# Side-chain choices in a minibinder for a thioredoxin disulfide isomerase

A tryptophan just ahead of a Cys-Ala-Pro-Cys motif marks the binding site on the target, a thioredoxin disulfide isomerase from Flavobacteriaceae. Around it lie other aromatic residues and many lysines and arginines.

Target sequence: MCMKPKFLMLLFFLPLGLMAQDWEQDYQKVVQRASQENKLILLVFSGSDWCAPCIKLERTIWQSEEFQNHANANYVLYRADFPRKKANRLPNPILNQNKALAERFNTNGLFPLVILMRADETVLGQTGYKKLDPNAYIDHLNSFLIK

Starting 94-residue minibinder: DDDDEDEFFDRLFDPNVEQDARFFIEDDDDDDEFVDFFFRLKDRDDRYAARRLFAALARHRREPRARRYLRLLMRIFGENEDDARFFRRALRAQ

All structures and effects described here come from a structure prediction model, and real binding may differ. Each variant is made from and compared with the reference, the best design so far.

1. In the binder's first helix, Asp20 rests against target Pro53. What does Asp20Ile do? The mutation is predicted to be beneficial and enters the reference. Ile20 lies against target Trp50, whose ring probably suits a hydrocarbon neighbor better than a carboxylate.

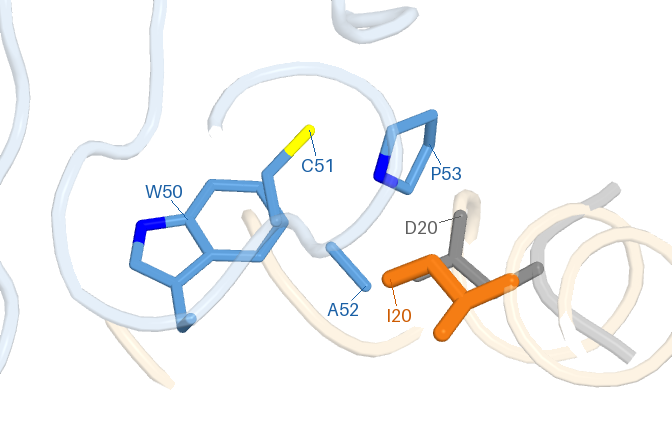
Asp20Ile, with the old side chain in gray, the new one in orange, and target Trp50, Cys51, Ala52 and Pro53 in blue. Here and below, any dashes link polar atoms that lie close in one sampled model; the discussion ignores those that don't recur across predictions.

2. Binder Asn16, in the first helix, hydrogen-bonds to the backbone of target Gly109 and Phe111, while binder loop residue Asp46 pairs with target Arg84. How do Asn16Leu and Asp46Ser fare together? The calculation strongly disfavors them. Leu16 touches target Trp50, Leu110 and Phe111, Ser46 has no lasting partner, and the binder shifts. Either set of lost polar contacts could be responsible.

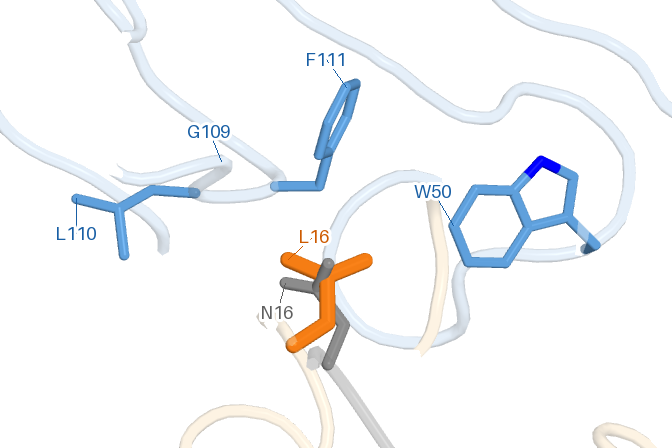
Asn16Leu beside target Trp50, Gly109, Leu110 and Phe111.

3. Can a large ring, through Asn16Trp, replace those same hydrogen bonds to the target backbone? This variant is strongly disfavored. The model cannot place the binder with confidence, so no new contacts can be described. Tryptophan may be too bulky for the space.

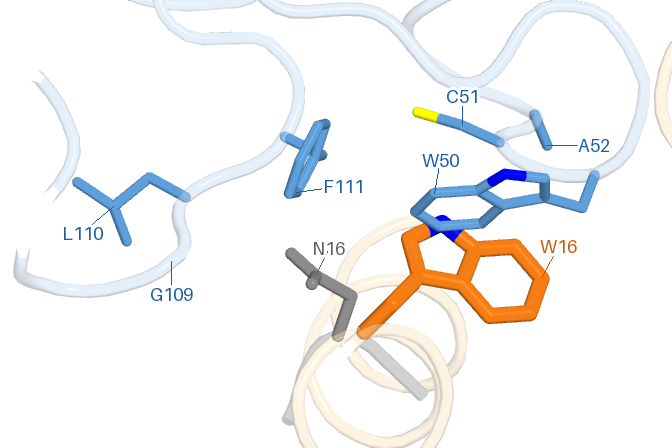
Asn16Trp with target Trp50 to Ala52 and Gly109 to Phe111.

4. What if the hydrogen-bonding amide gives way to a compact side chain, as in Asn16Val? The prediction is deleterious. Val16 meets target Trp50, Leu110 and Phe111, but its side chain cannot bond to their backbone. Nonpolar contact seems a poor substitute here.

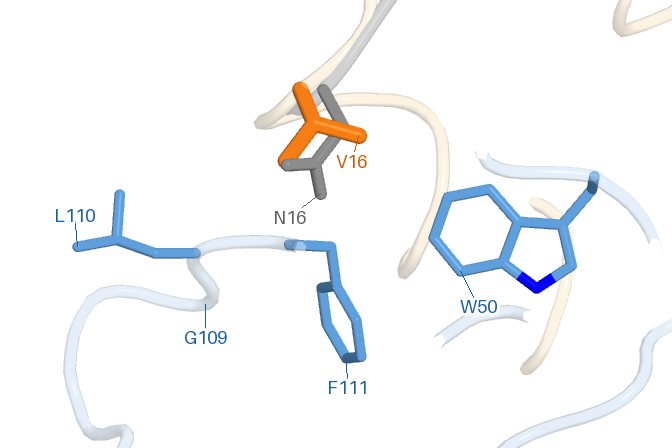
Asn16Val near target Trp50, Gly109, Leu110 and Phe111.

5. Phe8, in the binder's first helix, sits against target Phe82 and Lys99. What follows from Phe8Trp? It is predicted to be strongly deleterious. Trp8 keeps both partners, but binder Phe9 loses its backbone hydrogen bond with target Arg84, and binder Asp6 and Phe9 part from target Arg89. The larger ring may push its neighbors out of position.

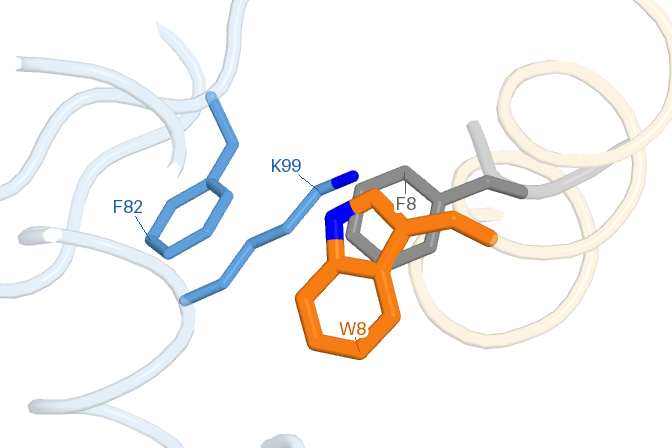
Phe8Trp with target Phe82 and Lys99.

6. Arg44, in the binder's second helix, touches target Asp49 and Lys85 and hydrogen-bonds to the Asp49 backbone. How does Arg44Tyr compare? The calculation favors it, and it is carried forward. Tyr44 keeps both neighbors without the hydrogen bond, and binder Leu12 gains contact with target Trp50. Removing a positive charge beside Lys85 while retaining a broad packing surface plausibly helps.

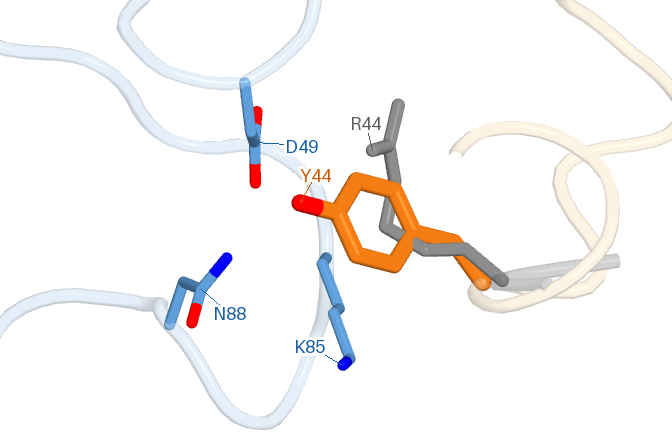
Arg44Tyr among target Asp49, Lys85 and Asn88.

7. Also in the second helix, binder Glu33 forms a salt bridge with target Arg59. What comes of shortening it with Glu33Asp? The variant is disfavored. Asp33 pairs with target Lys56 instead, and binder Asp27 loses its bridges to target Lys56 and Lys131. Reach appears to matter even when charge is conserved.

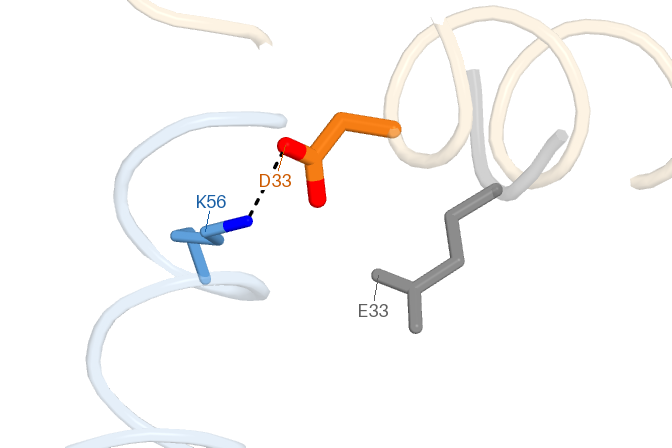
Glu33Asp near target Lys56, with the old binder overlaid on the new pose.

8. Binder Phe23, in the first helix, contacts target Ala52, Pro53, Lys56 and Tyr129. What is expected of Phe23Leu? The mutation is predicted to be roughly neutral, and the reference keeps Phe23. Leucine retains all these partners except Lys56, suggesting that a nonpolar side chain can serve here without being aromatic.

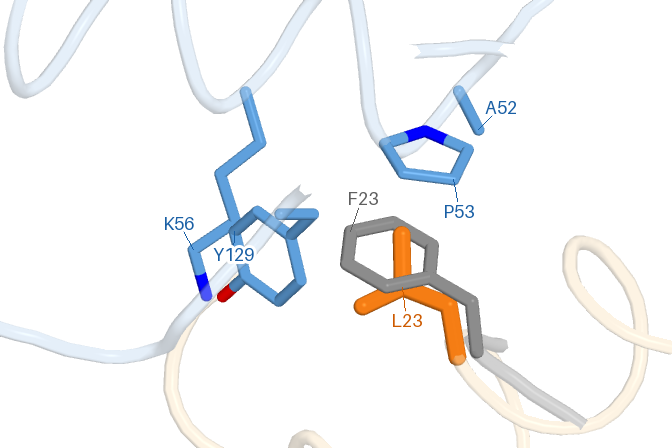
Phe23Leu with target Ala52, Pro53, Lys56 and Tyr129.

9. Phe37, in the binder's second helix, lies against target Trp50, Ala52 and Ile55, while binder Asn16 bonds to target Gly109 and Phe111. What happens when Asn16Leu accompanies Phe37Tyr? The pair is strongly disfavored. Tyr37 adds a hydrogen bond to the Trp50 backbone, but Leu16 gives up those of the asparagine. Earlier results at position 16 make leucine the likelier cause.

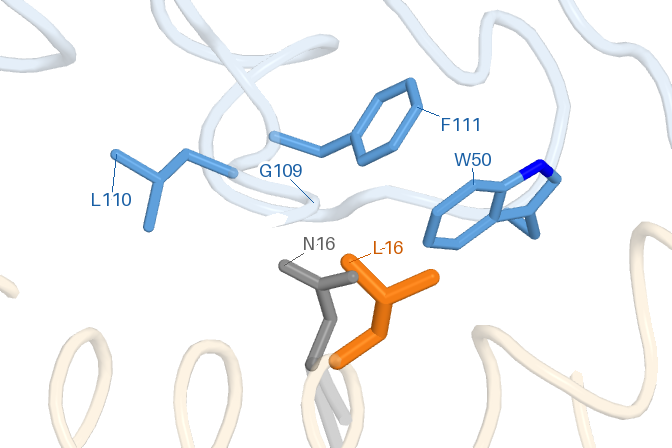
Asn16Leu alongside target Trp50 and Gly109 to Phe111.

10. From the first helix, binder Phe9 reaches target Phe82, Pro83, Arg84, Arg89 and Leu95. How does Phe9Val fare? A deleterious effect is predicted. Val9 touches only Phe82 and Arg84 and lacks the former backbone hydrogen bond with Arg84. It is probably too short to span this patch.

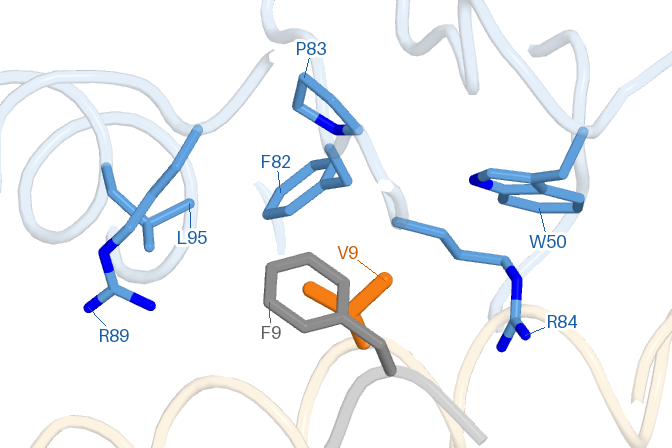
Phe9Val with target Trp50, Phe82, Pro83, Arg84, Arg89 and Leu95.

11. Phe9Ala removes that same ring, and Phe23Met replaces the one beside target Pro53 and Tyr129. What is their joint effect? The calculation strongly disfavors the combination. Met23 keeps all its predecessor's partners, whereas Ala9 reaches only target Arg84. Lost packing at position 9 is the more plausible explanation, though neither mutation is tested alone.

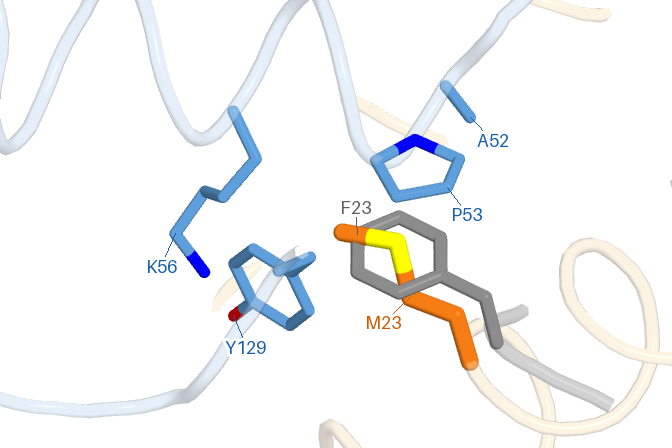
Phe23Met beside target Ala52, Pro53, Lys56 and Tyr129.

12. Binder Phe24, in the first helix, touches target Ala52, and Asp28 in the following loop pairs with target Lys131. What do Phe24Ile and Asp28Ile bring? Together they are predicted to be deleterious. Neither isoleucine stays in contact with the target, so the cost could reflect the missing ring, the missing salt bridge or both.

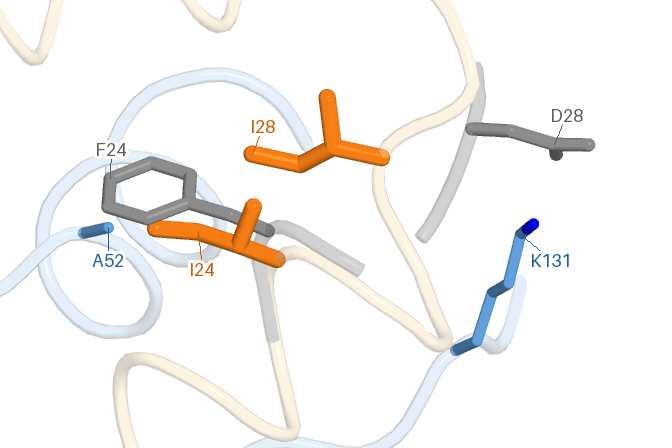
Phe24Ile and Asp28Ile with target Ala52 and Lys131.

13. Asp10, in the binder's first helix, forms a salt bridge with target Arg84. How does Asp10Trp compare? It is strongly disfavored. Trp10 only grazes Arg84, and binder Asp6 loses its bridges to target Lys86 and Arg89. This basic stretch seems better matched by an acid than by a bulky ring.

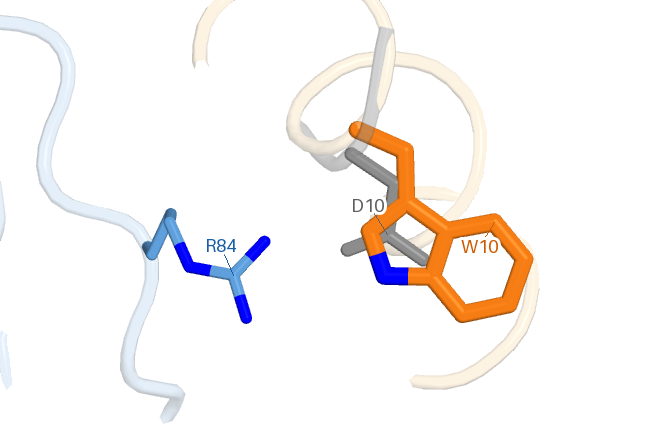
Asp10Trp next to target Arg84.

14. Binder Ile20 leans on target Trp50. What results from Ile20Lys? The calculation finds it strongly deleterious. No reliable binding arrangement emerges, so contacts cannot explain the result. With aspartate also ranking below isoleucine, a reasonable inference is that this position prefers no charge.

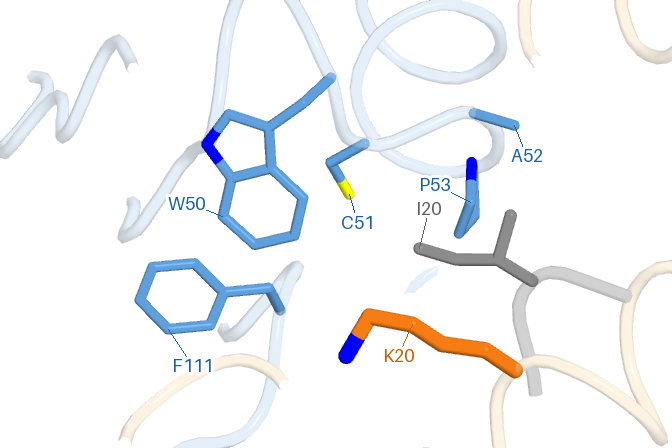
Ile20Lys with target Trp50 to Pro53 and Phe111.

15. Pro15, in the binder's first helix, has no consistent target partner, while binder Phe37 touches target Trp50, Ala52 and Ile55. What do Pro15Arg and Phe37Tyr do together? The calculation favors this variant, which becomes the reference. Arg15 meets target Gly109, and Tyr37 leaves Ile55 but hydrogen-bonds to the Trp50 backbone. Either new contact, or removing proline from a helix, might contribute, and their effects cannot be separated.

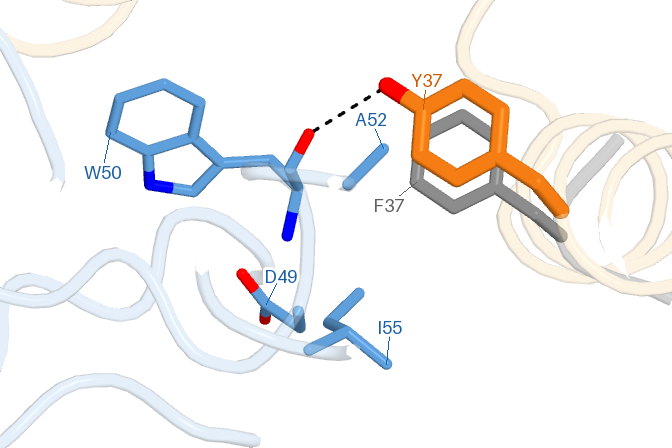
Phe37Tyr among target Asp49, Trp50, Ala52 and Ile55.

16. Binder Phe9 still spans target Phe82, Pro83, Arg84, Arg89 and Leu95. What does adding a hydroxyl through Phe9Tyr do? The predicted effect is about neutral, and the reference is unchanged. Tyr9 keeps the backbone hydrogen bond with Arg84 and every partner but Leu95, suggesting that the ring does most of the work.

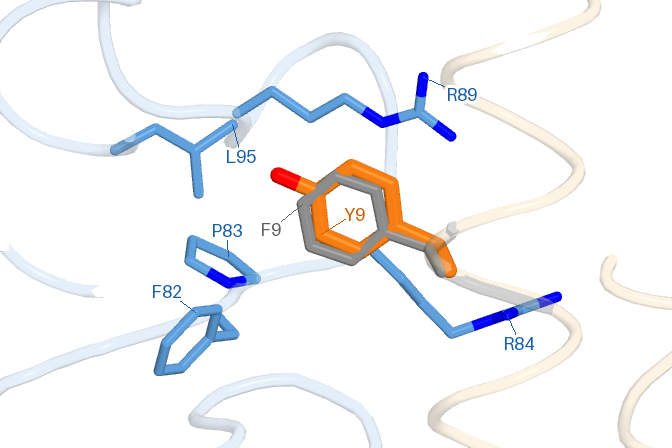
Phe9Tyr with target Phe82, Pro83, Arg84, Arg89 and Leu95, the old binder overlaid on the new pose.

The best design overall is variant 15, carrying Pro15Arg, Asp20Ile, Phe37Tyr and Arg44Tyr. The calculation strongly favors it over the start and models its interface with confidence.

Final sequence: DDDDEDEFFDRLFDRNVEQIARFFIEDDDDDDEFVDYFFRLKDYDDRYAARRLFAALARHRREPRARRYLRLLMRIFGENEDDARFFRRALRAQ

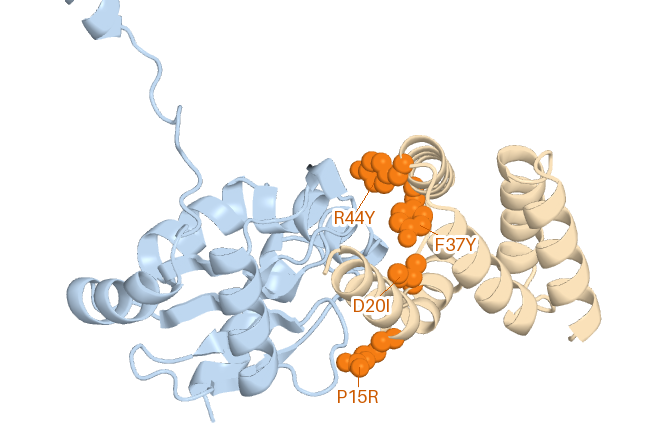
The final complex, with the target in pale blue, the binder in pale orange and side chains that differ from the start as orange spheres.

The predictions favor a binder that surrounds target Trp50 with nonpolar side chains, here Leu12, Phe13, Ile20 and the ring at position 37. Beside them, binder Asn16 bonds to the backbone of target Gly109 and Phe111, and every variant replacing it is disfavored. Near target Phe82, the model prefers phenylalanine at binder position 8 and phenylalanine or tyrosine at 9. Elsewhere on the binder, position 23 accepts phenylalanine or leucine, Tyr44 is favored over arginine, and Arg15 and Tyr37 are favored as a pair.

Toward the target's basic rim, the predictions favor keeping acids with suitable reach, notably binder Asp10 and Glu33. They argue against charge at binder position 20, small side chains at 9, tryptophan at 8, 10 or 16, and replacing both Phe24 and Asp28 with isoleucine.